# A minibinder and its interface with a lipoyl-binding domain

The target was a lipoyl-binding domain-containing protein from Eubacteriales.

Target sequence: MEFNYDKFAFRVKEYYLYHQDECWVKQEENGLVTVGITDYMQKTGGDVAFVELLEAGAAVKQGGEMGSMETIKTTMTLVAPVSGVIKEVNGALEDEPQQINQDPYGSGWIYKIEPADLAGAKQALMDAKTYFPLMEEKIKNEMTK

Starting minibinder: MMTPEEARELDERFRRIIRRLYERTRRAVRAGEFGKAEKLYRGLLATLRKYEEFLEEVERQAQ

Predicted structure:
Amino acid sequence: MEFNYDKFAFRVKEYYLYHQDECWVKQEENGLVTVGITDYMQKTGGDVAFVELLEAGAAVKQGGEMGSMETIKTTMTLVAPVSGVIKEVNGALEDEPQQINQDPYGSGWIYKIEPADLAGAKQALMDAKTYFPLMEEKIKNEMTK
Amino acid sequence: MMTPEEARELDERFRRIIRRLYERTRRAVRAGEFGKAEKLYRGLLATLRKYEEFLEEVERQAQ
Repeated sequence: MEFNYDKFAFRVKEYYLYHQDECWVKQEENGLVTVGITDYMQKTGGDVAFVELLEAGAAVKQGGEMGSMETIKTTMTLVAPVSGVIKEVNGALEDEPQQINQDPYGSGWIYKIEPADLAGAKQALMDAKTYFPLMEEKIKNEMTK
Repeated sequence: MMTPEEARELDERFRRIIRRLYERTRRAVRAGEFGKAEKLYRGLLATLRKYEEFLEEVERQAQ
């Protein structure tokens, strides 16, 4: 799915779930979820210079802080899209945080989390078809100011 | 066109990021972690190129 505005293309990955604070969720076959930030967030936030991530074993709560990133423009808070325990952290991001900008839905993944209650978490998550028009509205609002 | 305050804030952020990238690259070199150092150095160069563009834009707006 793609929305074009001016010279920018904003992409949404079908079959991922989305949190209102711009983190995506991919269900894995092993019962974990992979999470990262949306293409909208990385495009509006700018080039990522550093990340400050939690370690594997850390517990997170849906809607709570799960790290931060510093860009040329600003410092952004990462908001957990599900509650659970972090099982894996993308080690590449310490040295190559630009993967978040280059491939936010793929190699730019941030954590793998063992969810406490995935079915319950989904009540606060959107599918791509629900998220996409909300993203479009945000872009139109920012670009017309 | 950036305001003078916006330009100062962005300049400070560039300088902070460049200093931190430089220090991380230097630590990697001293530790013999040359693959890590190369990745960090590429990030430093990319940031320096963007900083140069920023400085040129500030100069253009001052004219």

All structures and effects on binding described here were computed, so they are plausible estimates and not measurements.

## The target's Glu70 to Thr74 segment

Predicted engagement of the target by the R13I mutant waned sharply relative to the starting design, the first incumbent. On the binder's first helix, Arg13 had formed a salt bridge with target Glu70, hydrogen-bonded to the backbone of Thr71 and Thr74, and lain against Ile72, Lys73 and Thr74. Isoleucine offers neither charge nor side-chain hydrogen bond donors, which probably explains why no reliable bound arrangement emerged.

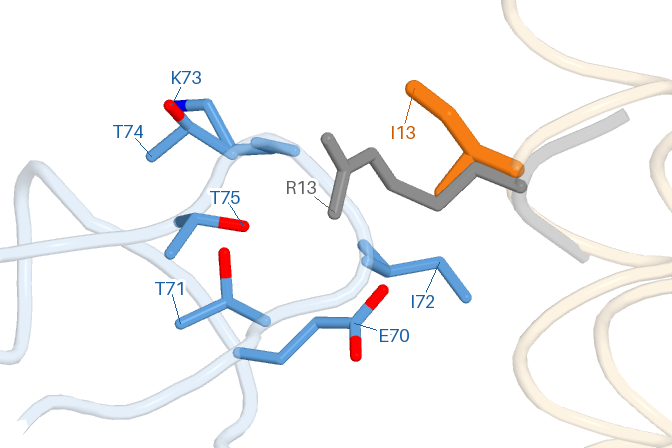
R13I beside target Glu70 to Thr75, with the old side chain in gray, the new one in orange and target residues in blue. Only one of the repeated predictions is pictured each time, with dashes for its possible hydrogen bonds; the text counts only contacts that most of the models share.

Modelled affinity following R13L+I17Y turned out far lower than the incumbent's. Leucine removed the same polar head from binder position 13, while a bulky tyrosine replaced Ile17, which had nestled among target Ala49, Phe50, Glu70 and Ile72. The mutant could not be placed with confidence, and either swap might have been responsible.

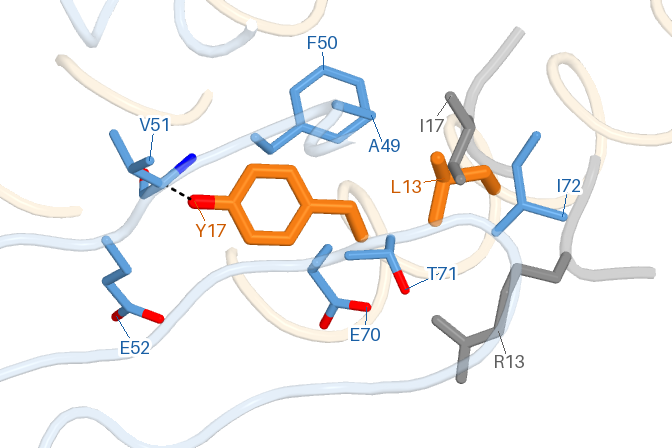
R13L+I17Y with target Ala49 to Glu52 and Glu70 to Ile72.

Following R16K+K36H, the target was expected to be bound far worse than by the incumbent. Binder Arg16 had paired with target Glu70, and Lys36, on the binder's second helix, had paired with target Glu94 while touching Asp95. Lysine keeps a positive charge, whereas histidine is mostly neutral and may have suited the acidic surface poorly. With simultaneous swaps and an uncertain complex, the cause stayed open.

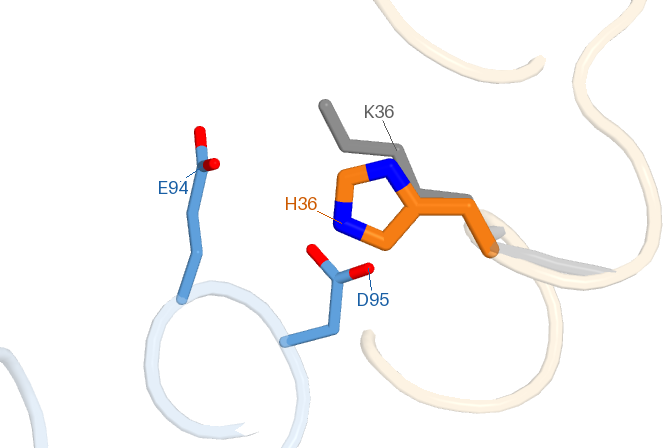
K36H near target Glu94 and Asp95, with the mutant laid onto the earlier design's pose.

## The binder's second helix

The affinity prediction for L45A showed no real departure from the incumbent. Neither leucine nor alanine at this second-helix position kept a steady contact with the target, so trimming the side chain apparently cost the interface little. The swap was not kept.

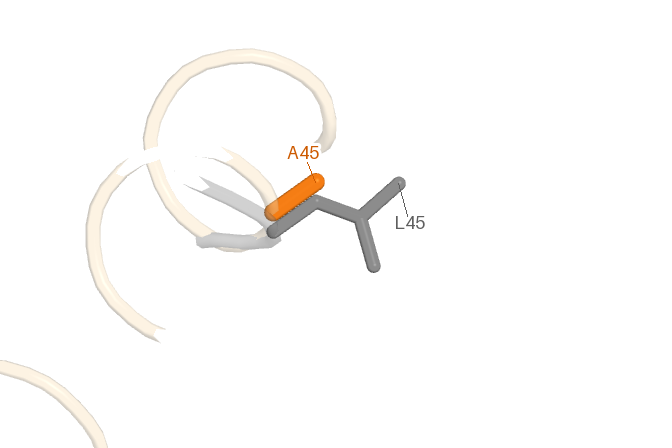
L45A, with no target residue close enough to be drawn.

Against the target, the K36R mutant was predicted to perform better than the incumbent. Binder Lys36 had formed its salt bridge with target Glu94; arginine formed one with Asp95 instead, and binder Leu40 also came to rest against that aspartate. The broad guanidinium group may have allowed a closer fit in this version of the binder. K36R was carried forward.

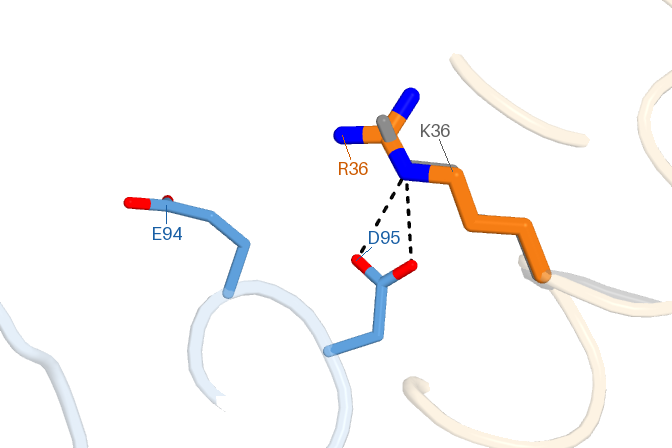
K36R beside target Glu94 and Asp95.

The computed comparison of A46Y with the new incumbent came out about flat for binding. Binder Ala46 had made no lasting contact, whereas tyrosine lay against target Asp47 and hydrogen-bonded to it. However, binder Lys50 lost its salt bridge to that aspartate, and binder Leu10 and Ile17 lost touch with target Ile72. Gains and losses plausibly cancelled, and the incumbent kept its alanine.

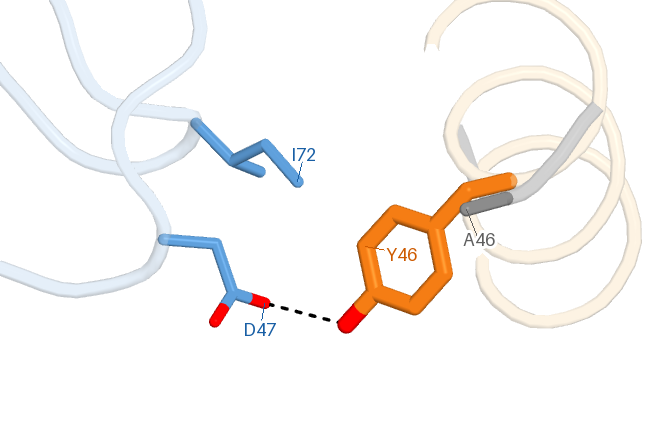
A46Y with target Asp47 and Ile72.

## Arginines facing the target's acidic residues

Modelled engagement of the target by the R20Y+R24Y mutant fell steeply. Both first-helix arginines had leaned on target Phe50, with Arg20 bridging to target Glu52 and Arg24 to target Glu94. Tyrosines can pack against phenylalanine but cannot replace those ion pairs, a possible reason why no convincing complex was found.

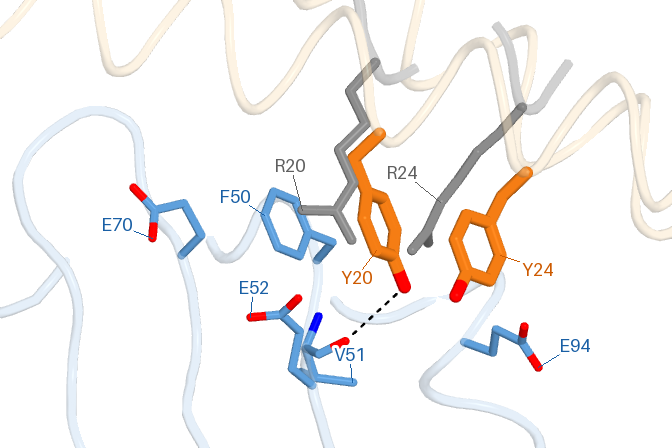
R20Y+R24Y with target Phe50, Val51, Glu52, Glu70 and Glu94.

Predicted affinity following R13K+R24M turned out much lower. Binder Lys13 preserved the salt bridge to target Glu70, the backbone hydrogen bond to Thr71 and contact with Ile72, but no longer engaged Lys73 or Thr74. Binder Met24 still touched target Phe50 but gave up the bridge to Glu94. Each replacement did only part of an arginine's work, though their shares of the loss could not be separated.

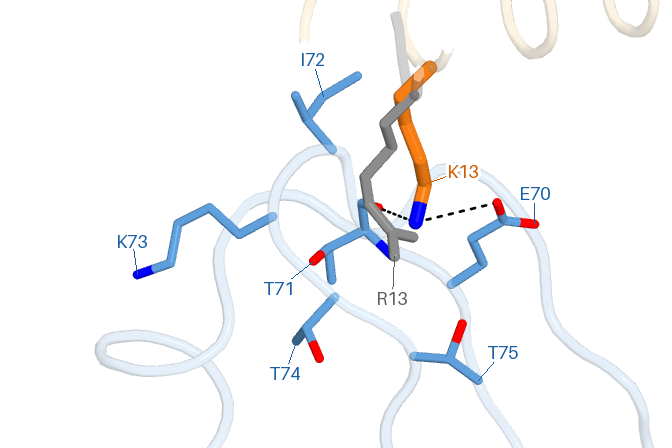
R13K beside target Glu70 to Thr75.

Following R36L, the target was predicted to be held far more weakly than by the incumbent. Binder Arg36 had rested against target Asp95 and paired with its charge, and with leucine there the binding mode became uncertain. A hydrocarbon side chain offers a carboxylate nothing in exchange for displaced water, which likely made it a poor neighbor.

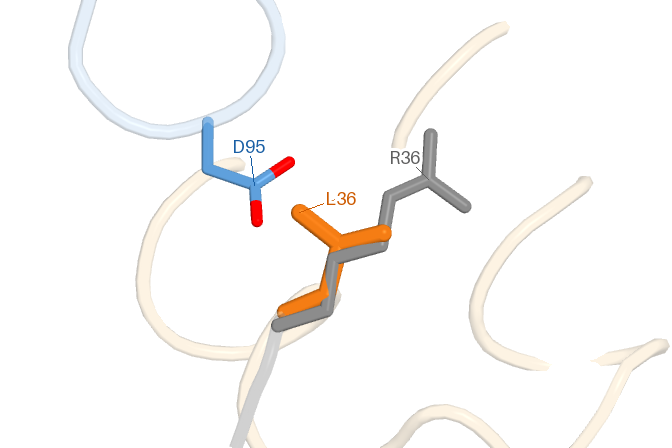
R36L beside target Asp95.

The affinity prediction for R16E+T47I was an improvement over the incumbent. On the binder's second helix, Thr47 had only grazed target Ile72, whereas isoleucine packed against it, and binder Arg13 gained a hydrogen bond to the Ile72 backbone. Meanwhile, binder position 16 lost its bridge to target Glu70, Ile17 lost contact with that glutamate, and binder Arg20 exchanged target Glu52 for Glu70. Better hydrophobic packing may have outweighed the lost ion pair, but neither swap was tested alone. Both were carried forward.

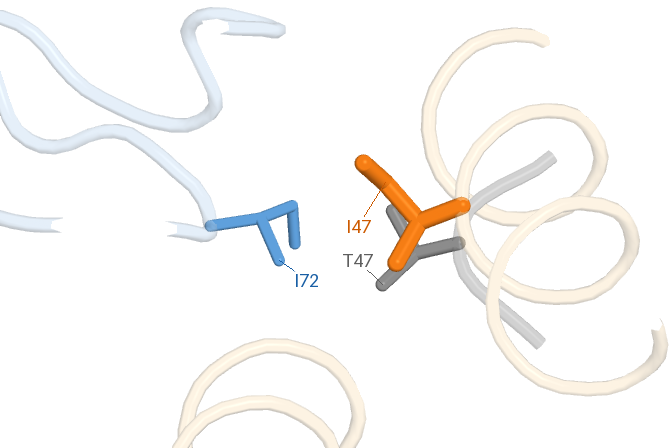
T47I beside target Ile72.

## Around target Phe50 and Ile72

Against the target, the R20E mutant performed worse than the incumbent in the prediction. Binder Arg20 had lain on target Phe50 and paired with Glu70; glutamate merely brushed Glu70, and the binder shifted, perhaps through charge repulsion. Binder Arg24 picked up bridges to target Glu52 and Glu70, and Ile17 traded target Ala49 for Glu70. Target Ile72 lost its contact with binder Phe14 and its backbone hydrogen bond from Arg13.

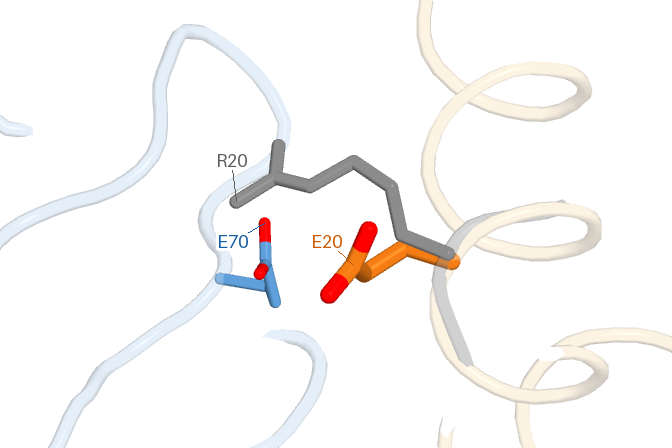
R20E near target Glu70, with the old binder laid onto the new pose.

The computed outcome for R20Y against the incumbent was strongly negative for binding. Where binder Arg20 had engaged target Phe50 and Glu70, tyrosine left no dependable pose. An aromatic ring was apparently no substitute for a flexible chain with a positive tip.

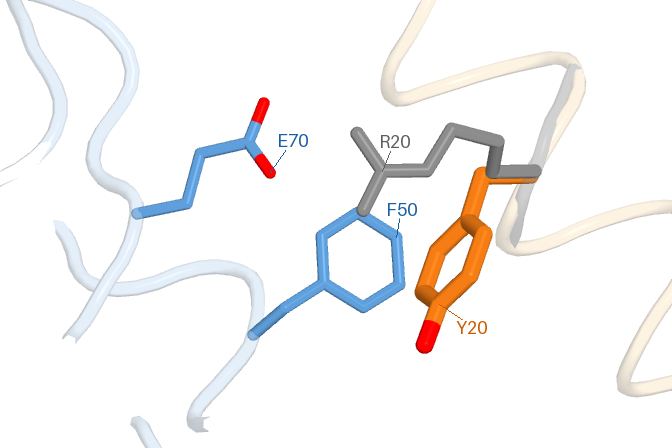
R20Y near target Phe50 and Glu70, with the mutant laid onto the earlier design's pose.

Expected engagement of the target by the R13Q+I47Y mutant waned greatly. Binder Arg13 had been bonding along the target's Glu70 to Thr75 stretch, and binder Ile47 had packed against target Ile72. Glutamine is shorter than arginine and uncharged, and tyrosine may have been too large beside Ile72, but the modelled complex was too uncertain to tell these explanations apart.

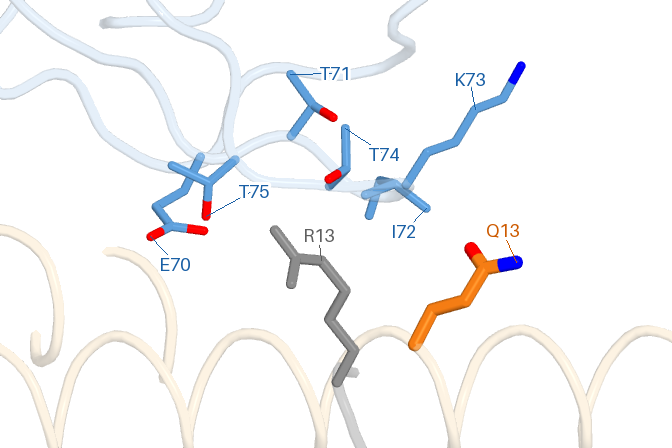
R13Q beside target Glu70 to Thr75.

Computed affinity following I17S turned out far lower. Binder Ile17 had sat against target Ala49, Phe50 and Ile72, and the serine mutant found no trustworthy placement. A small polar side chain presumably left this hydrophobic patch poorly covered.

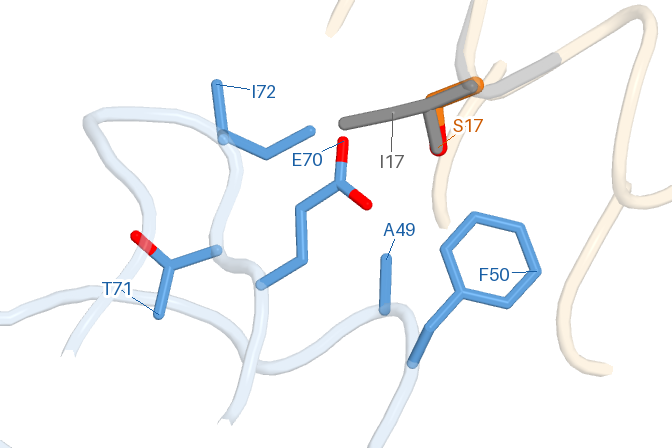
I17S near target Ala49, Phe50 and Glu70 to Ile72, with the mutant laid onto the earlier design's pose.

## The target's Asp47 loop and adjoining strand

Following A46Y, now made on the incumbent carrying R16E+T47I, the target was predicted to be bound better. Unlike alanine, binder Tyr46 again touched and hydrogen-bonded to target Asp47, and this time it also reached Gln98 and Gln102. Only a hydrogen bond from binder Arg13 to target Thr75 was lost. The intervening swaps may have seated the helix so that the ring could add contacts without the earlier sacrifices. A46Y was carried forward.

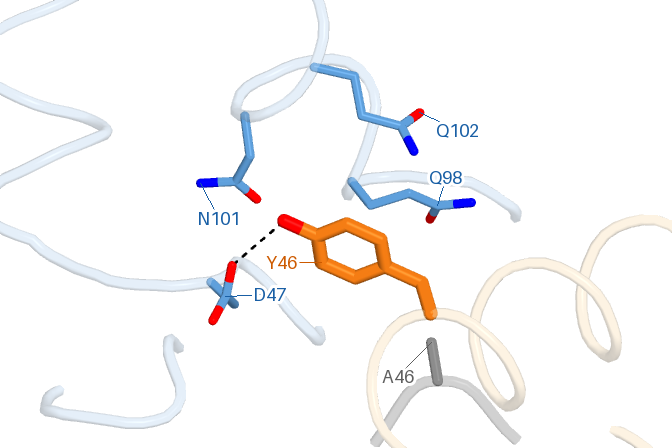
A46Y with target Asp47, Gln98, Asn101 and Gln102.

The affinity prediction for R20I+G43Y was a steep decline from the incumbent. Binder Ile20 retained contact with target Phe50 but could not pair with Glu70. Binder Gly43 had scarcely reached target Gln98, while tyrosine packed against Gln98 and Val48 and hydrogen-bonded to the Val48 backbone. Nearby, binder Tyr46 lost target Gln98 and Gln102, and binder Arg42 lost its bridge to target Glu96. Crowding, the missing charge or both may have outweighed the new contacts.

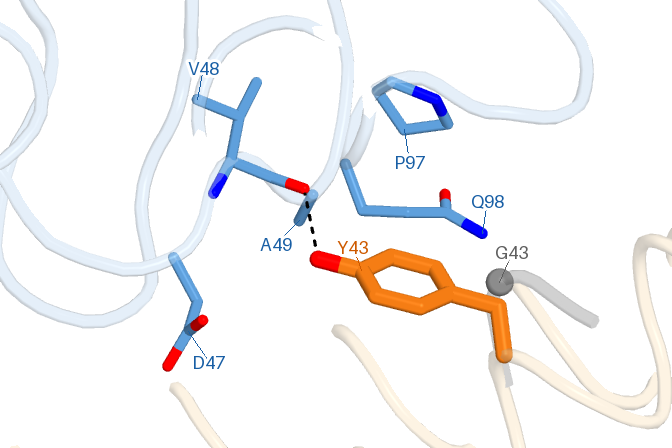
G43Y with target Asp47, Val48, Ala49, Pro97 and Gln98.

Against the target, the L21Y mutant was modelled as performing far worse than the incumbent. On the first helix, Leu21 had touched target Phe50; tyrosine kept that contact and added packing and a backbone hydrogen bond at target Ala49. Yet the bridges from binder Arg24 to target Glu94 and from binder Arg42 to target Glu96 disappeared, suggesting that the larger ring was accommodated at their expense.

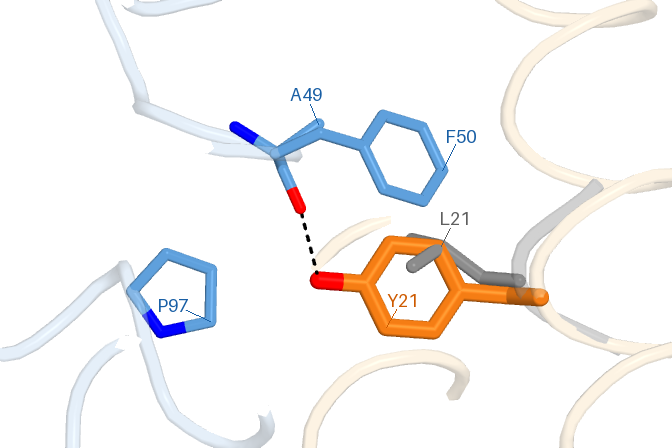
L21Y with target Ala49, Phe50 and Pro97.

## Target Glu94 and Asp95

The computed comparison of R24M with the incumbent was negative for binding. Methionine preserved the binder's contact with target Phe50, but lost arginine's salt bridge and backbone hydrogen bond to Glu94. Because this swap was made alone, it suggested that the polar head of Arg24 contributed beyond simple packing.

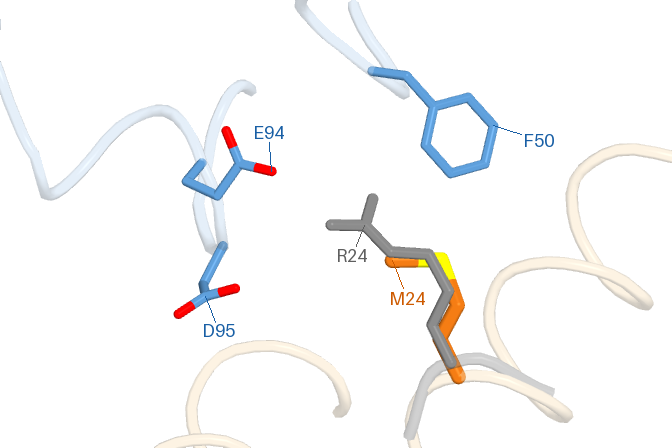
R24M with target Phe50, Glu94 and Asp95.

Predicted engagement of the target by the R36K mutant persisted essentially unchanged. Binder Lys36 touched target Asp95 without arginine's salt bridge, and binder Lys39 gained contact with the same aspartate. The earlier advantage of arginine thus seemed to depend on the rest of the interface. The incumbent retained Arg36.

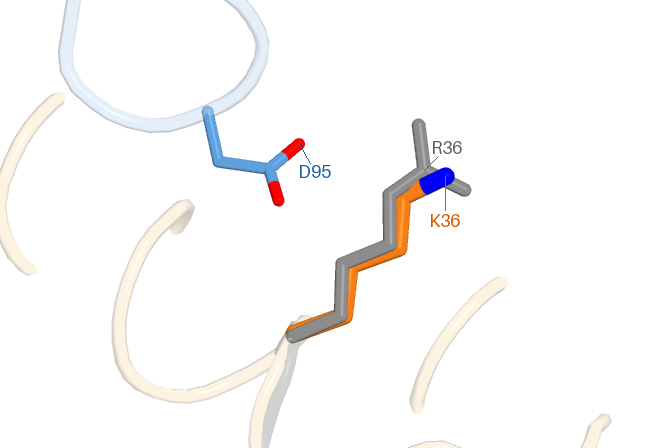
R36K beside target Asp95.

## The interface as a whole

The best design carried R16E+K36R+A46Y+T47I. It had a confidently modelled interface and was predicted to bind far better than the starting design.

Final sequence: MMTPEEARELDERFREIIRRLYERTRRAVRAGEFGRAEKLYRGLLYILRKYEEFLEEVERQAQ

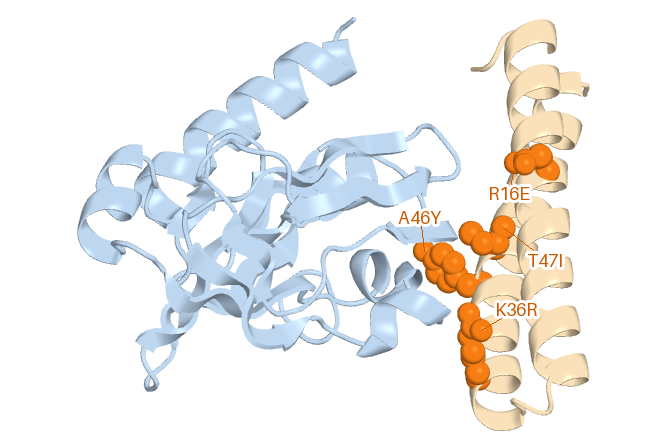
The whole final complex, with the target in pale blue, the binder in pale orange and the side chains that differ from the start as orange spheres.

On the binder's first helix, the predictions favored aliphatic packing flanked by arginines. Ile17 covered target Ala49, Phe50 and Ile72, with binder Leu21 alongside on Phe50. Arg13 joined a salt bridge at target Glu70 to hydrogen bonds with the neighboring backbone, and every mutant lacking it fared far worse. Arg20 and Arg24 each combined contact with target Phe50 and an ion pair, to Glu70 and Glu94 respectively. Position 16 did not need a positive charge, at least alongside Ile47, although its glutamate ended up close to the like charge of target Glu70.

On the second helix, the predictions favored arginine or lysine at position 36, facing target Asp95. They also favored isoleucine at 47 against target Ile72, as part of R16E+T47I, and, once that pair was present, tyrosine at 46 reaching target Asp47, Gln98 and Gln102.

The predictions argued against neutral or acidic replacements for the binder's charged anchors at 13, 20, 24 and 36, against a small polar residue at 17, and against tyrosine at 21 and possibly 43. Added bulk was favored where it left the surrounding salt bridges to this acidic target largely intact.